Biochemist: The target is the Gll2299 protein from Gloeobacter: MEPDFSQPTFPPQGAAAELERAAHGLLFPSETDAPFEAFEWPVFELNPEQLLENTGHPPDMAVSALDLDAFFAPACREADWQEPRQRATAQRFQALLGTLKNALDEIKVYRVGGVEADVYIVGLNQEGTLSGLKTRIVET

The starting design is a 75-residue minibinder: HLSQEEREETERQIRQTRGFMQQAAALIMLFTQILENNPGMDGEMRATVERLLRQAIQWYKNLARRLEKLMRKLQ

Structure prediction before any mutation:
């Protein structure tokens, strides 16, 4: 019987579990609010081709890179006119961004799709593997 | 400058990273040996092993960059 060369599967631990807790209950704002899903991928290199394969998107789907700070900036912004709940939500997004930067190295943000797009925030955890958060946006 | 606690944690992470690098190196050796010892291997299986080898090499490279970053923190 030949050996099984399937890639090791990492259950969500460490970075992925920390990110899941930090993002729990948050909805990323766009024309449609969407939750975050934490993930850990069984690959070690990230490029658009590998991203599409990992996520089950068609191989010819549009992929673009976003700046991490710019992506979160509207969600993190506080203003005196906001209601207390809105300011608390912004503060949670600020904490999430800090958690991402603390838990992951070499963070990249990929947008997959058009008007309706999946967004993947991914980086290297302490084990040298890829972990991150997925959310969804609608922009017209 | 690092506190004693921060220095000890960084040293722990260096040991952890070196351990993972040993595992990645072992996988690189294993997959290389499989390819060398099985020249008549089925094409689909060979492609799978070659993909796994590339992944192990990339894992090693990721860990090497992390190790360099951690060692700079101690300097």
């Amino acid at each position: 019987m030949e050996p099984d060369f399937s890639q090791p599967t990492f259950p969500p631990q460490g970075a992925a579990a920390e990110l899941e807790r930090a993002a729990h209950g948050l909805l990323f704002p766009s024309e449609t609010d969407a939750p975050f899903e934490a993930f850990e991928w069984p690959v070690f290199e990230l490029n658009p081709e590998q991203l599409l394969e990992n996520t089950g998107h068609p191989p010819d789907m549009a992929v673009s890179a976003l700046d991490l700070d710019a992506f979160f900036a509207p969600a993190c912004r506080e203003a005196d006119w906001q209601e207390p709940r809105q300011r608390a939500t912004a503060q949670r997004f600020q904490a999430l961004l800090g958690t991402l930067k603390n838990a992951l190295d070499e963070i990249k943000v990929y947008r997959v799709g058009g008007v309706e797009a999946d967004v993947y925030i991914v980086g290297l955890n302490q084990e040298g593997t890829l972990s991150g958060l997925k959310t969804r946006i609608v922009e017209t | 400058h690092l506190s004693q606690e921060e220095r000890e944690e960084t040293e722990r992470q260096i040991r952890q990273t070196r351990g993972f690098m040993q595992q990645a190196a072992a996988l690189i050796m294993l997959f290389t040996q499989i390819l060398e010892n099985n020249p008549g291997m089925d094409g689909e299986m060979r492609a799978t092993v070659e993909r796994l080898l590339r992944q192990a090499i990339q894992w090693y490279k990721n860990l090497a960059r992390r190790l360099e970053k951690l060692m700079r923190k101690l300097q």

How does it sit?

Structural biologist: Mostly on its second helix. Binder Q55, Q58, W59, N62 and L63 cover target F44, E45, L124, E127 and G128, while binder R65, R66 and K69 form salt bridges with target E106 and D105. Binder F20 meets target E127, and binder F31 and L52 meet target F5. Every structure and outcome here is computed, not measured.

Biochemist: Taking this as the parent, what does N62I do in helix 2?

Structural biologist: Predicted affinity is far lower. N62 hydrogen-bonds to the backbone of target F44 and G128 and rests against L124. Isoleucine's side chain cannot form such bonds, which may be why the mutant has no reliable placement.

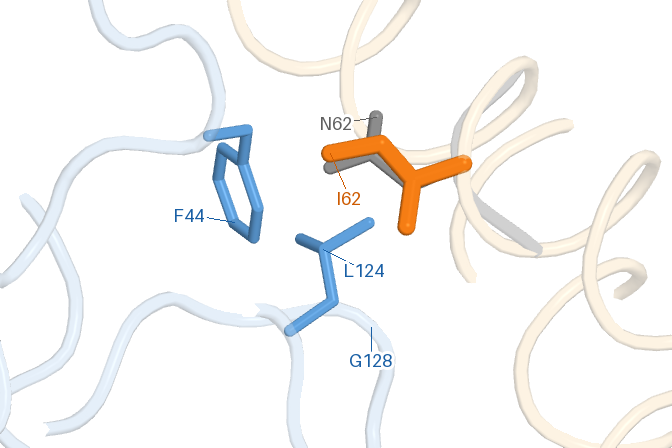
N62I overlaid on the parent's pose near target F44, L124 and G128, with the old side chain gray, the new one orange and target residues blue. These views use one predicted model apiece and draw its polar contacts as dashes; the discussion ignores those that don't recur across predictions.

Biochemist: And R12L, in helix 1?

Structural biologist: The prediction is essentially unchanged. Arginine only grazes target Q126 and leucine makes no lasting contact, so little seems at stake.

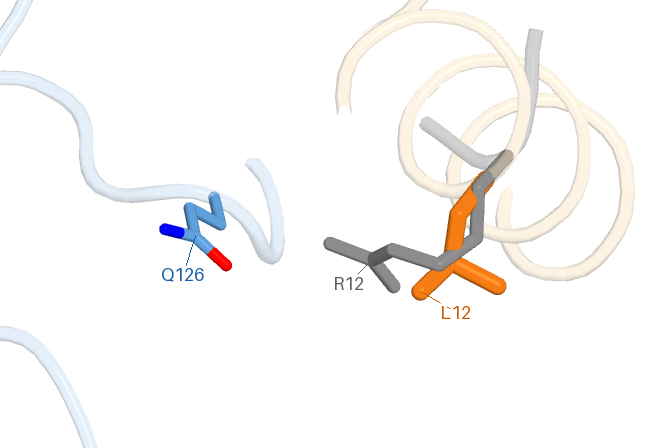
R12L beside target Q126.

Biochemist: What about L52A, in helix 2?

Structural biologist: Predicted affinity holds steady. Alanine gives up leucine's contact with target F5, suggesting that this hydrophobic pairing contributes little.

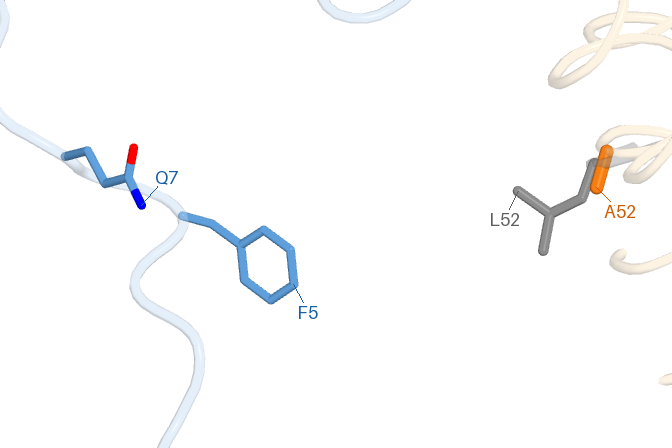
L52A with target F5 and Q7.

Biochemist: How does R66Y fare, further along that helix?

Structural biologist: It comes out behind in the prediction. Tyrosine still lies against target Q126, but loses arginine's hydrogen bond to that residue's backbone and its salt bridge with target D105. Packing alone apparently cannot replace those polar interactions.

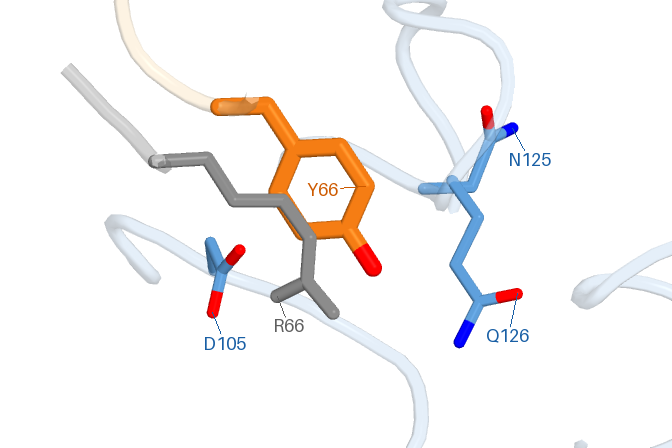
R66Y with target D105, N125 and Q126.

Biochemist: What happens with I34L, in helix 1?

Structural biologist: Predicted affinity stays about the same. Neither side chain keeps in contact with the target.

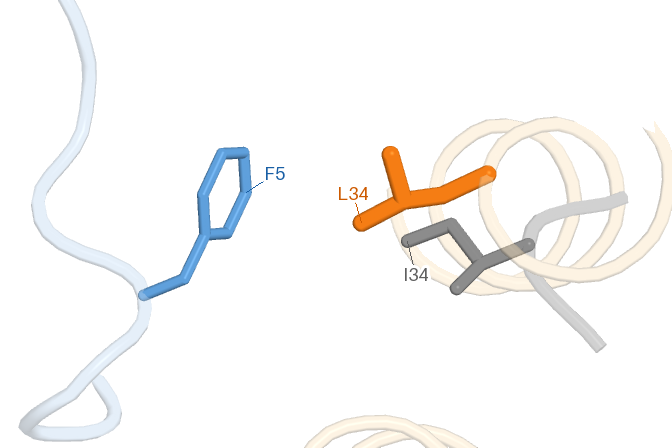
I34L and target F5.

Biochemist: And R65N, in helix 2?

Structural biologist: Predicted affinity decreases. Arginine lies along target E106 and forms a salt bridge with it. The shorter, neutral asparagine only brushes E106, and the binder shifts, probably for lack of that charge pairing.

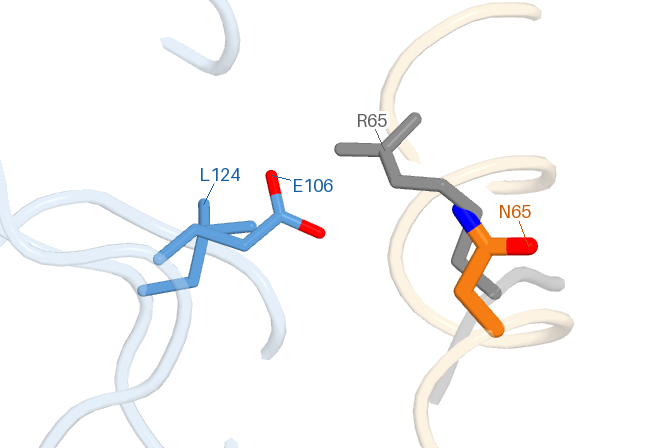
R65N with target E106 and L124.

Biochemist: What does an aromatic substitution, N62Y, do?

Structural biologist: The mutant comes out far behind in the prediction, with no dependable pose. Tyrosine is likely too bulky to reproduce asparagine's close hydrogen bonding to the target backbone at F44 and G128.

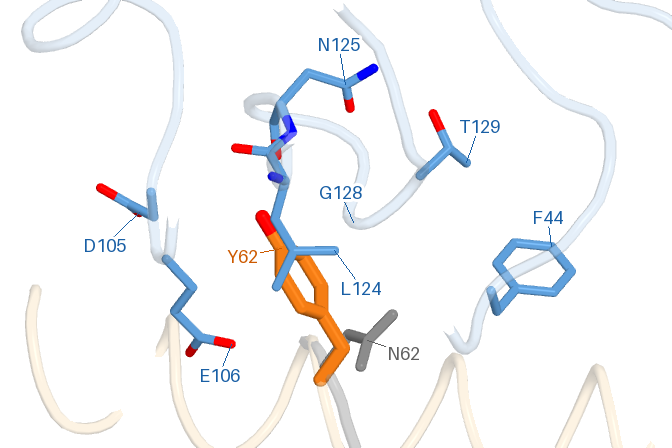
N62Y overlaid on the parent's pose near target F44, L124 and G128.

Biochemist: How about Q13E, in helix 1?

Structural biologist: It finishes level with the parent in the prediction. Glutamate hydrogen-bonds to target Q126, which glutamine only skims, but a bond at the rim may gain little over bonding to water.

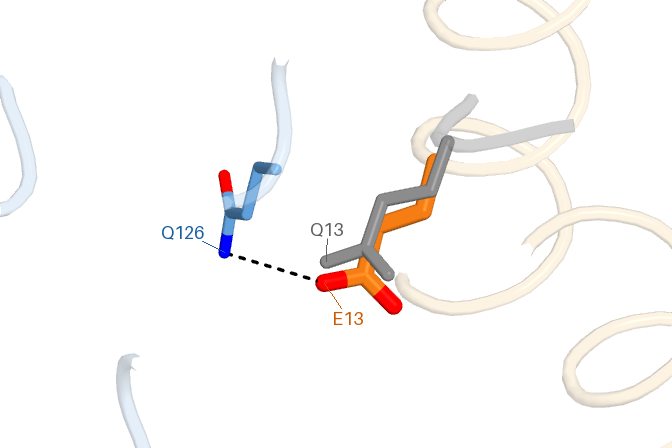
Q13E beside target Q126.

Biochemist: And I34M?

Structural biologist: Predicted affinity shows no real change. Methionine is longer and more flexible than isoleucine, yet it finds no steady partner on the target either.

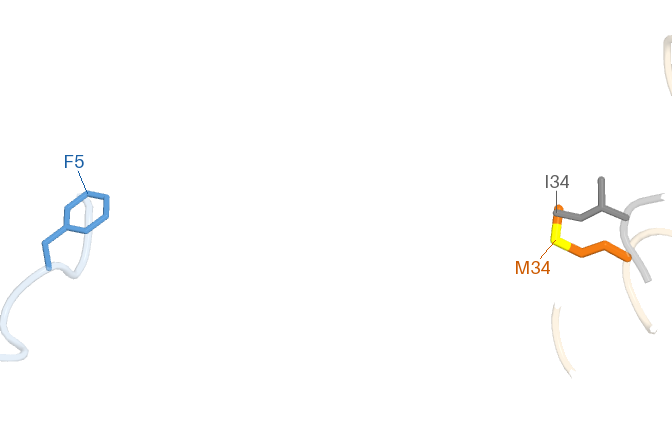
I34M and target F5.

Biochemist: What comes of W59F, in helix 2?

Structural biologist: Predicted affinity decreases sharply. Tryptophan lies against target F44 and G128 and hydrogen-bonds to the backbone of target E127. The mutant cannot be placed with confidence. Phenylalanine is aromatic but lacks the indole NH, so the missing donor is a plausible cause.

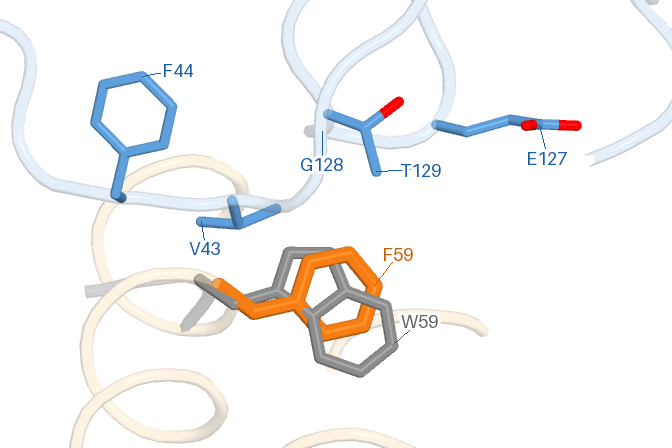
W59F with target F44, E127 and G128.

Biochemist: And T48Y, earlier in that helix?

Structural biologist: The prediction hardly moves. Threonine has no stable contact with the target, and the larger tyrosine gains none.

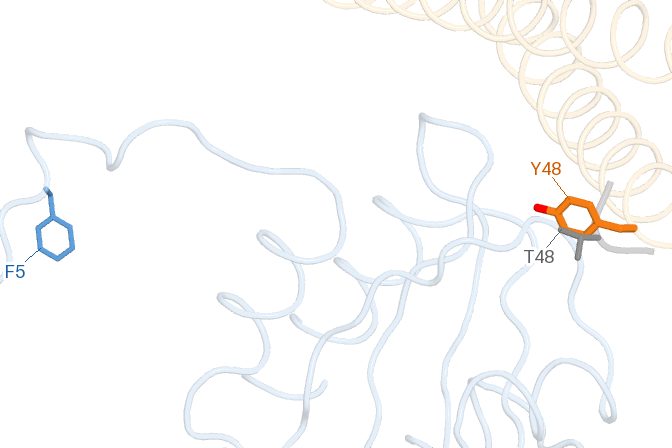
T48Y and target F5.

Biochemist: What about a small side chain, N62A?

Structural biologist: Predicted affinity is much lower, and the pose is uncertain. Alanine should not crowd anything, so bulk cannot explain all the mutants here. Like isoleucine and tyrosine, it lacks asparagine's compact amide, which seems to be what the target backbone needs.

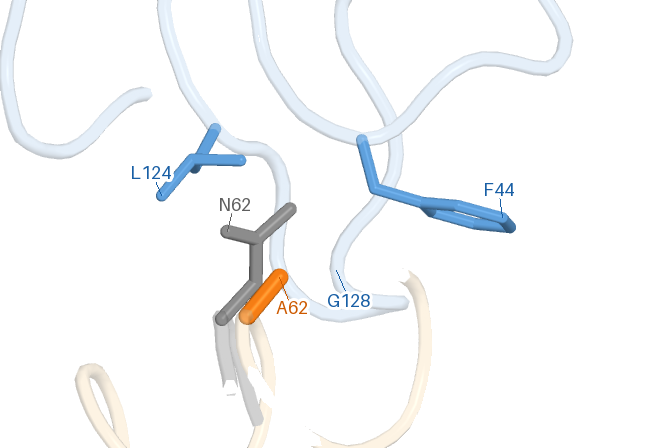
N62A with target F44, L124 and G128.

Biochemist: How does its neighbor respond to L63F?

Structural biologist: That mutant falls far behind in the prediction. Leucine rests on target G128; phenylalanine touches E127 as well, but the binder moves. Glycine lets a helix approach closely, and the larger ring may disturb that fit.

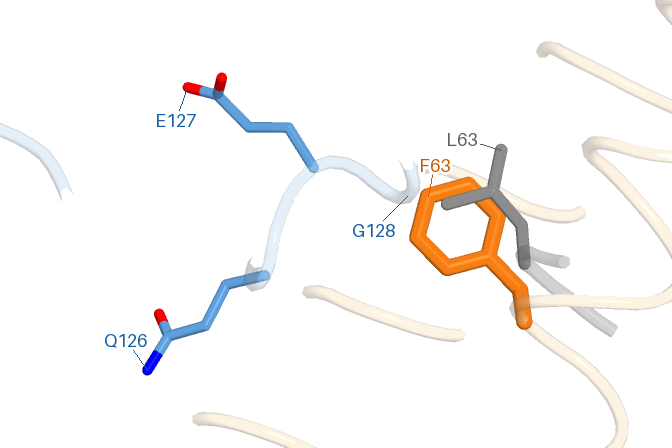
L63F with target Q126, E127 and G128.

Biochemist: And M45I, also in helix 2?

Structural biologist: Predicted affinity is about equal to the parent's. Isoleucine loses methionine's glancing contact with target E2, which was presumably worth little.

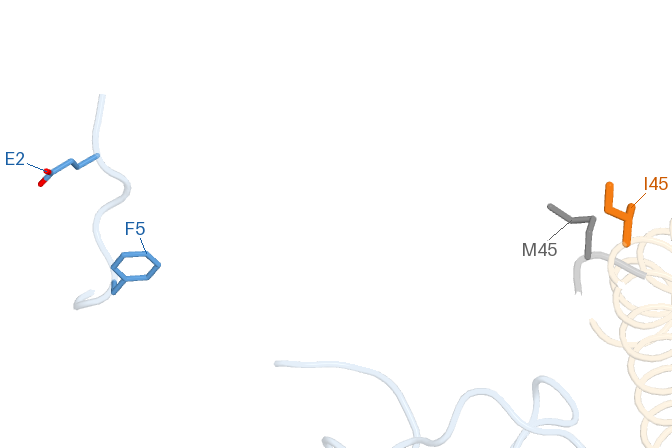
M45I with target E2 and F5.

Biochemist: What does I34V do?

Structural biologist: It makes no appreciable difference to the prediction. Valine, like the other hydrophobic residues tried here, stays out of the interface.

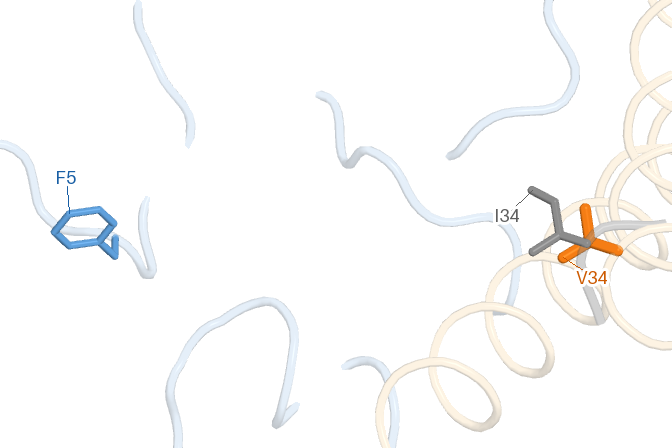
I34V and target F5.

Biochemist: What about reversing a charge with R65D?

Structural biologist: Predicted affinity decreases steeply, and no trustworthy pose emerges. Aspartate removes the salt bridge and would face target E106 with a like charge. Repulsion could explain why it costs more than neutral asparagine.

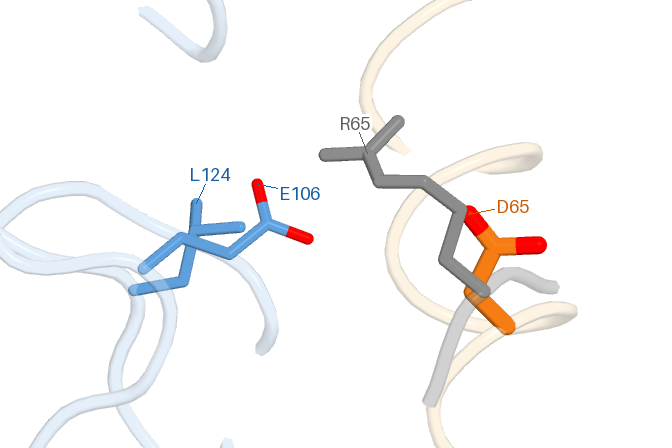
R65D with target E106 and L124.

Biochemist: And Q55Y, in helix 2?

Structural biologist: Predicted affinity is higher, and this mutant becomes the parent. Glutamine lies against target F44, whereas tyrosine only lightly touches target V43 and N54. The binder shifts, bringing its Q58 and W59 against target V43. Meanwhile binder W59 leaves target F44, and binder N62 loses its hydrogen bond to that residue's backbone. The gain may come from the new seating, since tyrosine's own contacts hardly explain it.

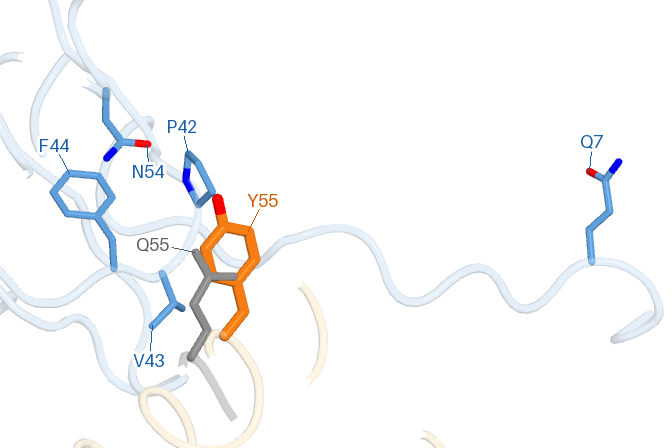
Q55Y with target P42, V43, F44 and N54.

Biochemist: With Y55 in place, what does W59R do?

Structural biologist: It comes out ahead of that parent in the prediction and is kept. Arginine preserves the hydrogen bond to the backbone of target E127 and the contact with G128, while trading V43 for T129. Binder Y55 now settles against target P42 and V43, and binder F20 gains target Q126. Tryptophan and arginine both offer an NH donor, unlike phenylalanine, so hydrogen bonding probably matters more here than aromaticity. Phenylalanine, though, was tried only with Q55, and arginine only with Y55.

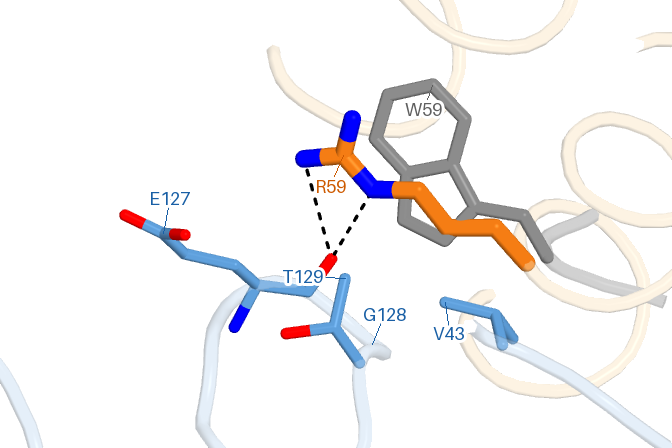
W59R with target V43, E127, G128 and T129.

Biochemist: Which design is best overall?

Structural biologist: The one carrying Q55Y and W59R. Its predicted affinity is far higher than the starting design's, and its interface is modelled with confidence: HLSQEEREETERQIRQTRGFMQQAAALIMLFTQILENNPGMDGEMRATVERLLRYAIQRYKNLARRLEKLMRKLQ

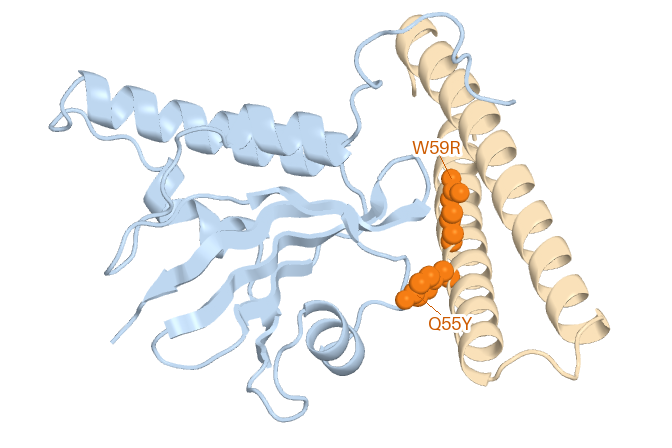
The final complex, with the target pale blue, the binder pale orange and side chains that differ from the start as orange spheres.

Biochemist: So what does this target want from a binder?

Structural biologist: The predictions favor a helix lying close over target G128 and hydrogen-bonding to the exposed backbone there. That means asparagine at binder position 62, bonding to G128, and a long donor at 59, preferably arginine when paired with Y55, bonding to E127. Leucine suits binder position 63, and tyrosine at 55 covers target P42, V43 and F44. Binder F20 and Q58 add flanking contacts, though neither was varied.

They also favor positive charge toward the target's acidic loop, with binder R65 facing E106 and binder R66 facing D105, joined by the untested K69.

They disfavor replacing N62, removing the donor at 59, putting a bulky ring at 63, or giving up the charge at 65 or 66, and an acid at 65 is especially costly. The substitutions tried at binder positions 12, 13, 34, 45, 48 and 52 leave predicted affinity about where it was.